# Designing an antibody Fv against a winged helix-turn-helix regulator

The starting design is an antibody Fv modelled against a winged helix-turn-helix transcriptional regulator from the Terrabacteria group, possibly one domain of the full protein.

Target: MDYGTCAAVCNVLSDATRLKIVDMLSCEEMCACDLLEHLEISQSTLSYHMKALTSCGLVLGEKQGPWMRYHLDTTRFEELARYIGHLSMEKEDCICEAAKRNCADSIKVNEQMEEKK

Starting design: VH: EVQLLESGGGLVQPGGSLRLSCAASGFSLSLYIMTWVRQAPGKGLEWVSSIYGESGLTYYADSVKGRFTISRDNSKNTLYLQMNSLRAEDTAVYYCAKQKILPEDPDDIALWGRGTLVTVSS VL: DIQMTQSPSSLSASVGDRVTITCRASQSIDEGLNWYQQKPGKAPKLLIYAASNLQSGVPSRFSGSGSGTDFTLTISSLQPEDFATYYCQQDGFDSWTFGQGTKLEIK

This is the structural model for those sequences.
Amino acid sequence: MDYGTCAAVCNVLSDATRLKIVDMLSCEEMCACDLLEHLEISQSTLSYHMKALTSCGLVLGEKQGPWMRYHLDTTRFEELARYIGHLSMEKEDCICEAAKRNCADSIKVNEQMEEKK
Amino acid sequence: EVQLLESGGGLVQPGGSLRLSCAASGFSLSLYIMTWVRQAPGKGLEWVSSIYGESGLTYYADSVKGRFTISRDNSKNTLYLQMNSLRAEDTAVYYCAKQKILPEDPDDIALWGRGTLVTVSS
Amino acid sequence: DIQMTQSPSSLSASVGDRVTITCRASQSIDEGLNWYQQKPGKAPKLLIYAASNLQSGVPSRFSGSGSGTDFTLTISSLQPEDFATYYCQQDGFDSWTFGQGTKLEIK
């Protein structure tokens, strides 16, 4: 997972209804009618939510006869949680040598980066 | 700039094959639902196929099932439509599109390419 | 399979007129309907999503209404640049279905 992908997945999760859907699916897989029974939203609104959750990989959909059935990709959720947790950790291999640099030298760093590229 | 650009259209005989490409720029197509829509000359719009971003789920119109395959290459940020066993009724302009899936997000726009013409003729 | 029936198939009106185009779904789709505008030689452009929501950058003279099976696109005061073909579209999780289109011509 990278910064762009993580940001997109977090953007999908930045909605209270989608968070509730995820929580509901953690209990068991559900069809659209099961989800609607517990949500005060239209079927078309649910379709947008499920499109977003499925497109970012947090939810998997499977056609069962005429109905869609949804379940969580728990592996994808674990990957997200580890990635977010790792972002806040103190690390020796940090993205910047800035842990060893004074902020006053930032202009010099930019010039060195241009030369190396 | 956010844009989609189709290519690979042309003239092909009935029973032939063709692969369309749709290059995305300004966004990662792997995070969205990408769609092919076609329009026969002088006719209306017809949905062809969609592919879900990270999940990779695919859906097809009944008129193309078993003949067409939607796919993507994330390293090239490019959507494909492999068209086999082509028929005269497949003659159309083919558009690729990005669906709007977050109605509350004003930056999530529906986006369409300018289309590529496929002509199936003897 | 959901079918979308648009009416009328073509329409002539004058600049300044109020124009109404209708779309009927063969079964209930709640608010899962979009409206598109297409000018000759151009790709379709989204006007209205989820039956009644105006897409960003679309003039406020366009509005959509309806739910279930019956939907309406309204142009409150027709402008010269509004001549085009208009499509309704059922916006499903696993498929899209377009109406046959309405060609709007200005007298």

All structures and all effects of sequence changes here come from computer prediction, not measurement. H: and L: mark the antibody's heavy and light chains, each numbered sequentially, and residues without a prefix belong to the target.

The Fv sits mainly across the target helix that carries Y48, K51, T54 and S55. CDR-H1 and CDR-H2 gather around S55, CDR-L1 hydrogen-bonds near S44, and CDR-H3 reaches out to N11 and R18. Both chains meet at K51.

## Trial 1: H:L31->I + H:Y32->Q

What happens when CDR-H1 gets a leucine isomer and trades a ring for an amide?

Result: Predicted binding is improved. H:I31 keeps the leucine's contact with A8 and its backbone hydrogen bond to S55, and also reaches C56. H:Q32 only grazes S55, losing the tyrosine's backbone hydrogen bond, while H:I33 now meets S55 and H:I101 meets A52. Closer packing may outweigh the lost bond, though neither change is tested alone. Both carry forward.

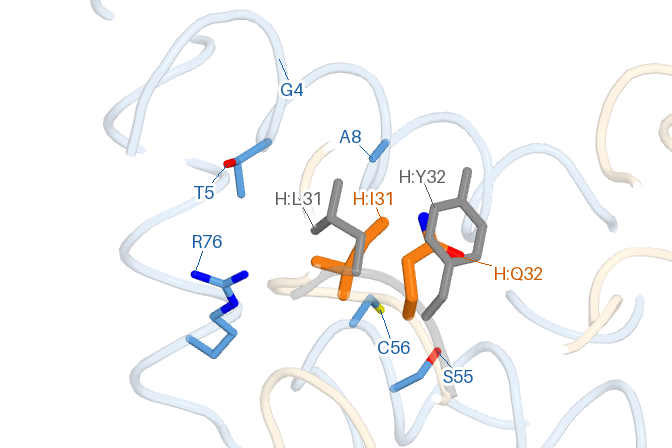
H:L31->I + H:Y32->Q near A8, S55 and C56, with old side chains gray, new ones orange and target residues blue. The close-ups each come from a single predicted structure, whose polar contacts are dashed; some don't hold up in repeat predictions, and the text doesn't count them.

## Trial 2: L:D91->W + L:D94->Q

How does CDR-L3 fare with two aspartates made neutral?

Result: The predicted effect is strongly negative. L:D91 hydrogen-bonds to Y48 and forms a salt bridge with K51. Tryptophan lies against both, with a backbone hydrogen bond to K51, but offers no countercharge. L:Q94 gives up a salt bridge with K63, and H:Q99 and H:I101 lose hold of K51. New light-chain contacts with Y48 apparently cannot make up for this, and the pair is dropped.

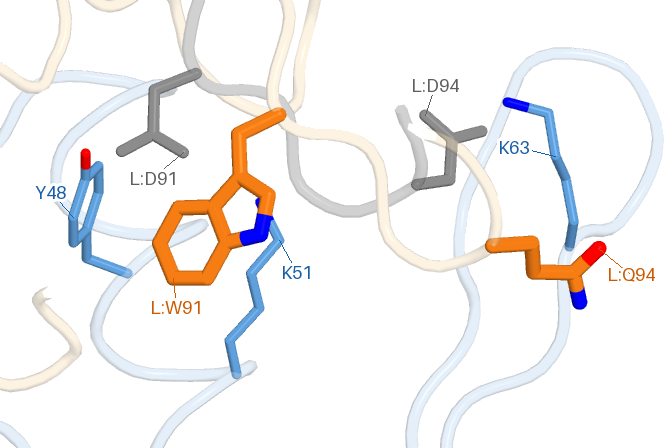
L:D91->W + L:D94->Q beside Y48, K51 and K63.

## Trial 3: H:Y52->L

What does leucine do in place of tyrosine in CDR-H2?

Result: This variant is a much poorer predicted binder. The tyrosine rests against K51, T54 and S55, whereas leucine makes no lasting contact. Neighbours slip too, including the H:Q99 hydrogen bond to K51. A broad, flat ring probably spans this helix face in a way that a shorter, branched chain cannot. Tyrosine stays.

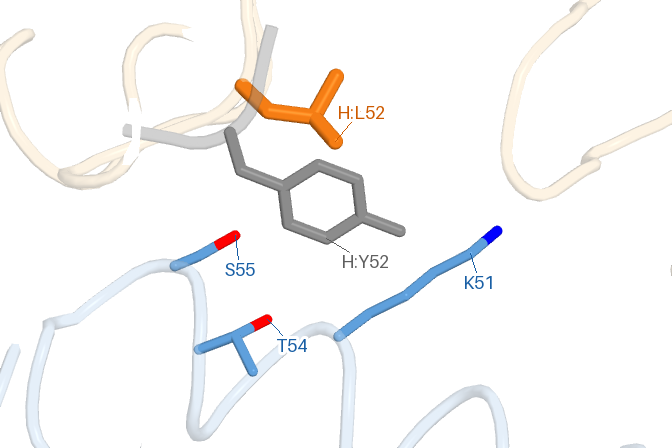
H:Y52->L beside K51, T54 and S55.

## Trial 4: H:Y52->F + H:P103->L

What follows from removing that tyrosine's hydroxyl and replacing a CDR-H3 proline?

Result: The predicted effect is positive. H:F52 still covers K51 and S55, though not T54, and H:L103 touches Y48 as proline does. L:D91 nestles against Y48 and L:D30 gains a hold on S44, while the L:D94 salt bridge to K63 and the L:F93 contact with M68 disappear. Leucine may let the loop settle around Y48, but the credit cannot be divided. Both changes are kept.

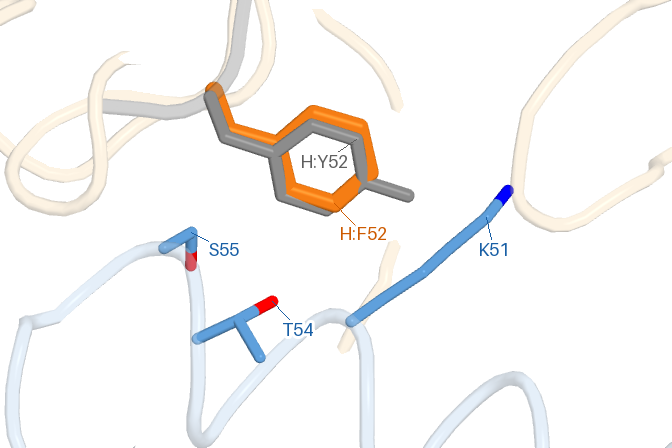
H:Y52->F beside K51, T54 and S55.

## Trial 5: H:F52->D + L:G32->E

How do new acidic side chains in CDR-H2 and CDR-L1 affect the design?

Result: Predicted binding is greatly reduced. The variant cannot be placed reliably on the target, so its contacts are unknown. Aspartate removes the ring over K51 and S55, and glutamate adds bulk and charge where glycine just brushes S44 and Y48. Either could be responsible, and neither is kept.

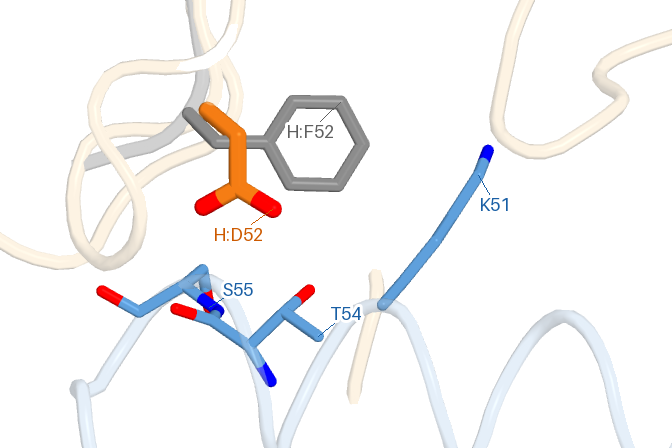
H:F52->D, laid onto the earlier design's pose, beside K51, T54 and S55.

## Trial 6: L:F93->Q

What happens when the CDR-L3 phenylalanine becomes polar?

Result: The predicted effect is large and negative. Phenylalanine lies against M50, K51 and Y70. Glutamine instead hydrogen-bonds to S47 and Y70 and touches M68, and the L:D94 salt bridge returns. These polar gains seem a poor exchange for covering methionine and the hydrocarbon stem of lysine. Phenylalanine remains.

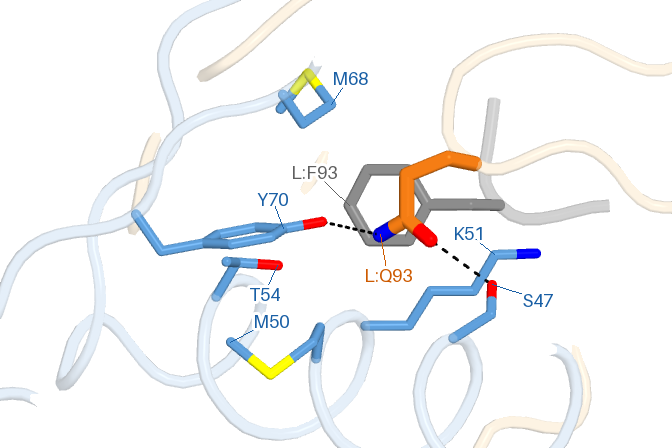
L:F93->Q among S47, M50, K51, M68 and Y70.

## Trial 7: H:I101->T

What does a smaller, more polar branched residue do in CDR-H3?

Result: It gives a poorer predicted binder. Threonine touches K51 and A52 just as isoleucine does, and contacts elsewhere show both gains and losses, so they offer no clear explanation. Threonine may simply bury less nonpolar surface. Isoleucine is retained.

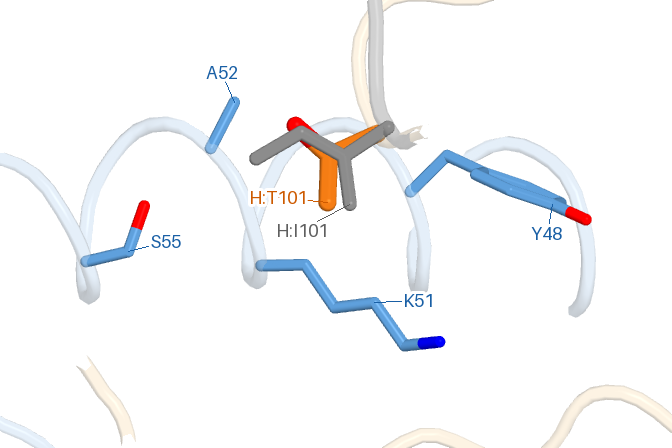
H:I101->T near Y48, K51, A52 and S55.

## Trial 8: H:L29->F

How does an aromatic ring early in CDR-H1 affect the design?

Result: The variant is a better predicted binder. Neither residue makes sustained contact with the target, yet H:F52 regains T54 and H:G53 adds a backbone hydrogen bond to S55. The ring may act indirectly, filling space within the antibody and positioning CDR-H2. It joins the best design so far.

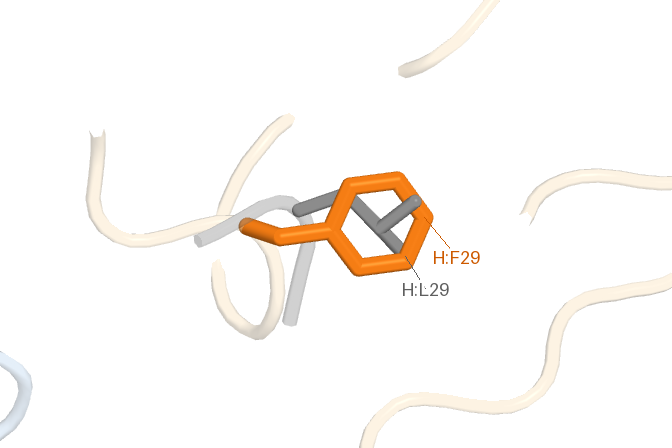
H:L29->F, with no target residue close enough to be drawn.

## Trial 9: H:I31->M + L:F93->L

What comes of exchanging nonpolar side chains in CDR-H1 and CDR-L3?

Result: Predicted binding is reduced. Methionine keeps the isoleucine's contacts and adds V9, and CDR-H2 gains contacts with T54 and K63. However, L:L93 holds K51 without reaching M50. Uncovering M50 is a plausible cost, echoing trial 6, although the methionine could also contribute. Both changes are discarded.

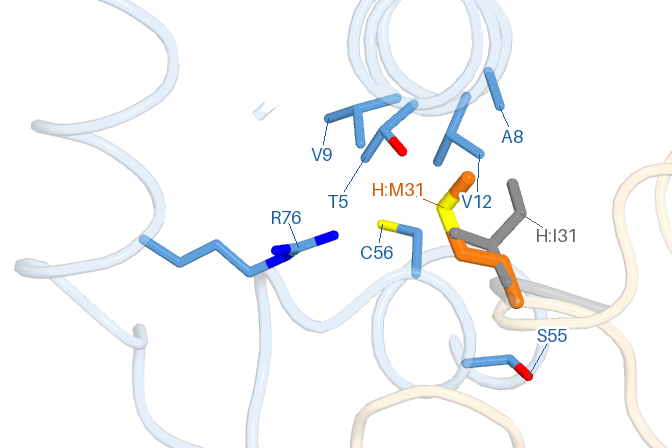
H:I31->M near A8, V9, S55 and C56.

## Trial 10: H:I101->F + L:D91->V

What about a ring in CDR-H3 together with valine in CDR-L3?

Result: Predicted binding is sharply reduced. H:F101 keeps A52 but leaves K51 for V12 and S55. L:V91 loses both the salt bridge to K51 and the hold on Y48, and H:Q99 no longer bonds to K51. As in trial 2, stripping partners from this lysine is a likely cause, with each change's share unknown. Neither carries forward.

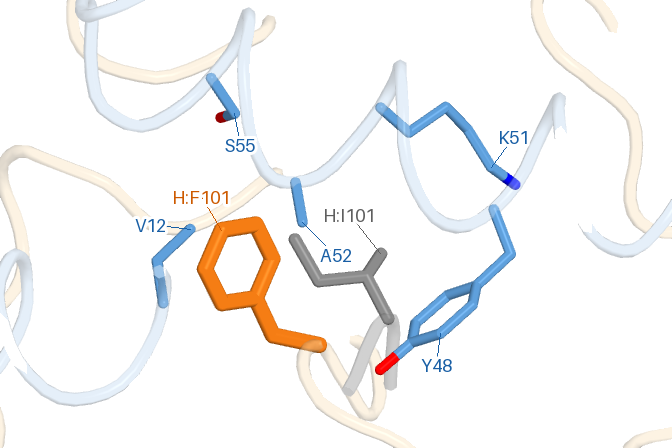
H:I101->F among V12, Y48, K51, A52 and S55.

## Trial 11: H:I31->F + H:L103->P

How does phenylalanine in CDR-H1 combine with the original CDR-H3 proline?

Result: The predicted effect is negative. H:F31 adds T5 and V9 to the isoleucine's contacts. Proline still touches Y48, but L:D91 no longer sits snugly against that ring, and H:I101 loses A52. Wider contact at the edge may not repay a looser centre. The pair is set aside.

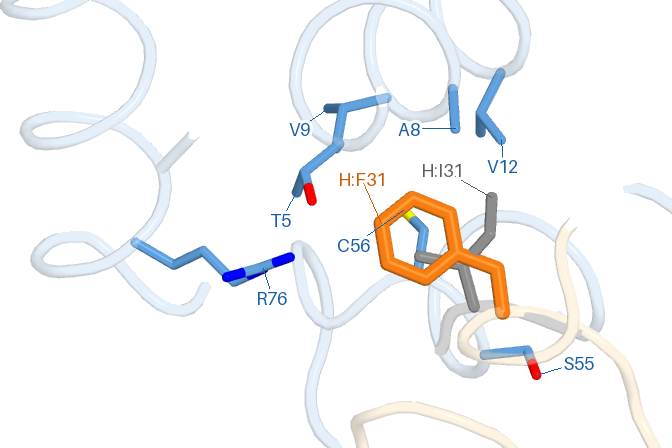
H:I31->F near T5, A8, V9, S55 and C56.

## Trial 12: H:F52->Y + H:L103->P

What happens if trial 4 is reversed in the best design so far?

Result: The reversal is a poorer predicted binder. Tyrosine covers K51, T54 and S55 like phenylalanine, and proline meets Y48 like leucine. L:D91 again loses its close fit against Y48, suggesting that H:L103 supports it, though the hydroxyl may matter too. H:F52 and H:L103 stay.

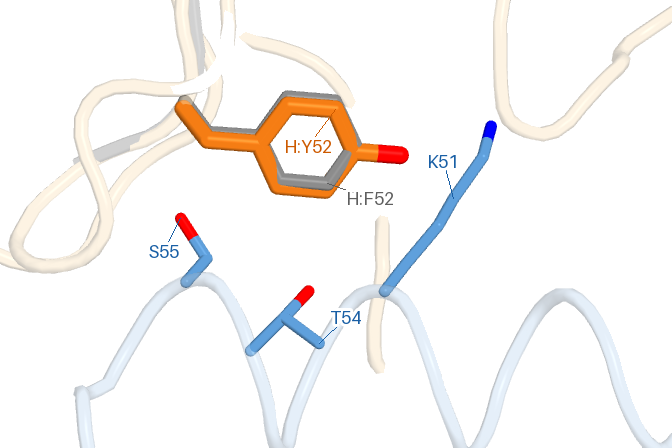
H:F52->Y beside K51, T54 and S55.

## Trial 13: H:I31->F + H:F52->Y

How do these two aromatic changes fare with H:L103 left in place?

Result: Predicted binding is reduced. H:F31 adds V9, but H:Y52 misses T54, and H:E54 loses its salt bridge with R76. The bulkier pair may nudge CDR-H2 out of position. With trials 11 and 12, this shows that no single change accounts for all three outcomes. Neither is adopted.

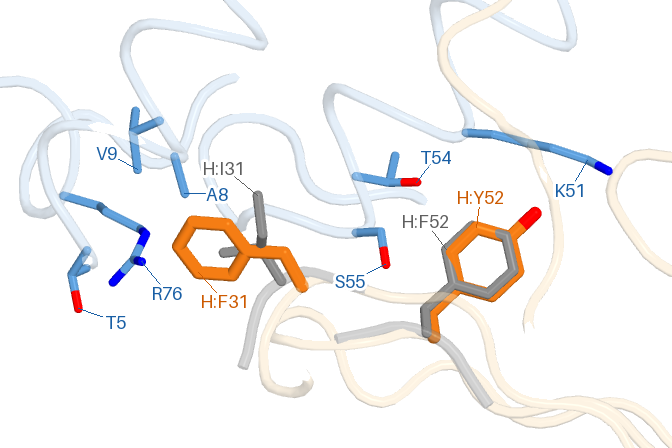
H:I31->F + H:F52->Y near A8, V9, K51, T54, S55 and R76.

## Trial 14: H:E54->L

What does replacing the CDR-H2 glutamate with leucine do?

Result: Predicted binding is essentially unchanged. Leucine keeps the backbone hydrogen bond with S55 and the contact with C56, loses G57, and trades the R76 salt bridge for a backbone hydrogen bond. Elsewhere, H:S30 bonds to T5 and L:F93 touches M68. The salt bridge thus seems replaceable, but with no clear gain, glutamate stays.

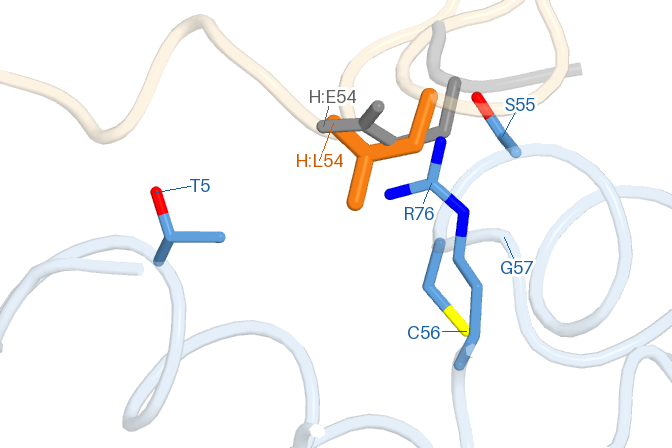
H:E54->L near S55, C56, G57 and R76.

## The final design

The best design overall comes from trial 8 and carries H:L29->F + H:L31->I + H:Y32->Q + H:Y52->F + H:P103->L. It is a far better predicted binder than the start, with a confidently modelled interface.

Final design: VH: EVQLLESGGGLVQPGGSLRLSCAASGFSFSIQIMTWVRQAPGKGLEWVSSIFGESGLTYYADSVKGRFTISRDNSKNTLYLQMNSLRAEDTAVYYCAKQKILLEDPDDIALWGRGTLVTVSS VL: DIQMTQSPSSLSASVGDRVTITCRASQSIDEGLNWYQQKPGKAPKLLIYAASNLQSGVPSRFSGSGSGTDFTLTISSLQPEDFATYYCQQDGFDSWTFGQGTKLEIK

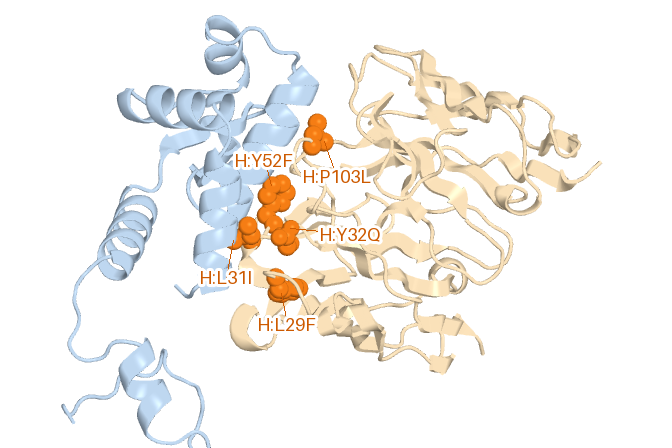
The whole final complex, with the target pale blue, the binder pale orange and side chains that differ from the start as orange spheres.

## What this target wants from a binder

The predictions favor surrounding K51 with partners for both its charged tip and its nonpolar stem. Aspartate at L:91 and glutamine at H:99 serve the tip, while aromatic rings at H:52 and L:93 and isoleucine at H:101 line the stem. The rings also cover S55 and M50, respectively.

Around this centre, they favor phenylalanine at H:29, apparently as internal support. Isoleucine at H:31 beside A8 and C56, glutamine at H:32, and leucine at H:103 against Y48 with phenylalanine at H:52 are also favored, though tested only in pairs. H:54 accepts glutamate or leucine.

The predictions argue against losing either ring, making H:101 smaller and polar, or combinations that remove the charge at L:91. Extra hydrogen bonds or wider contact at the edge are no guarantee of better predicted binding when the fit around Y48, M50 and K51 suffers.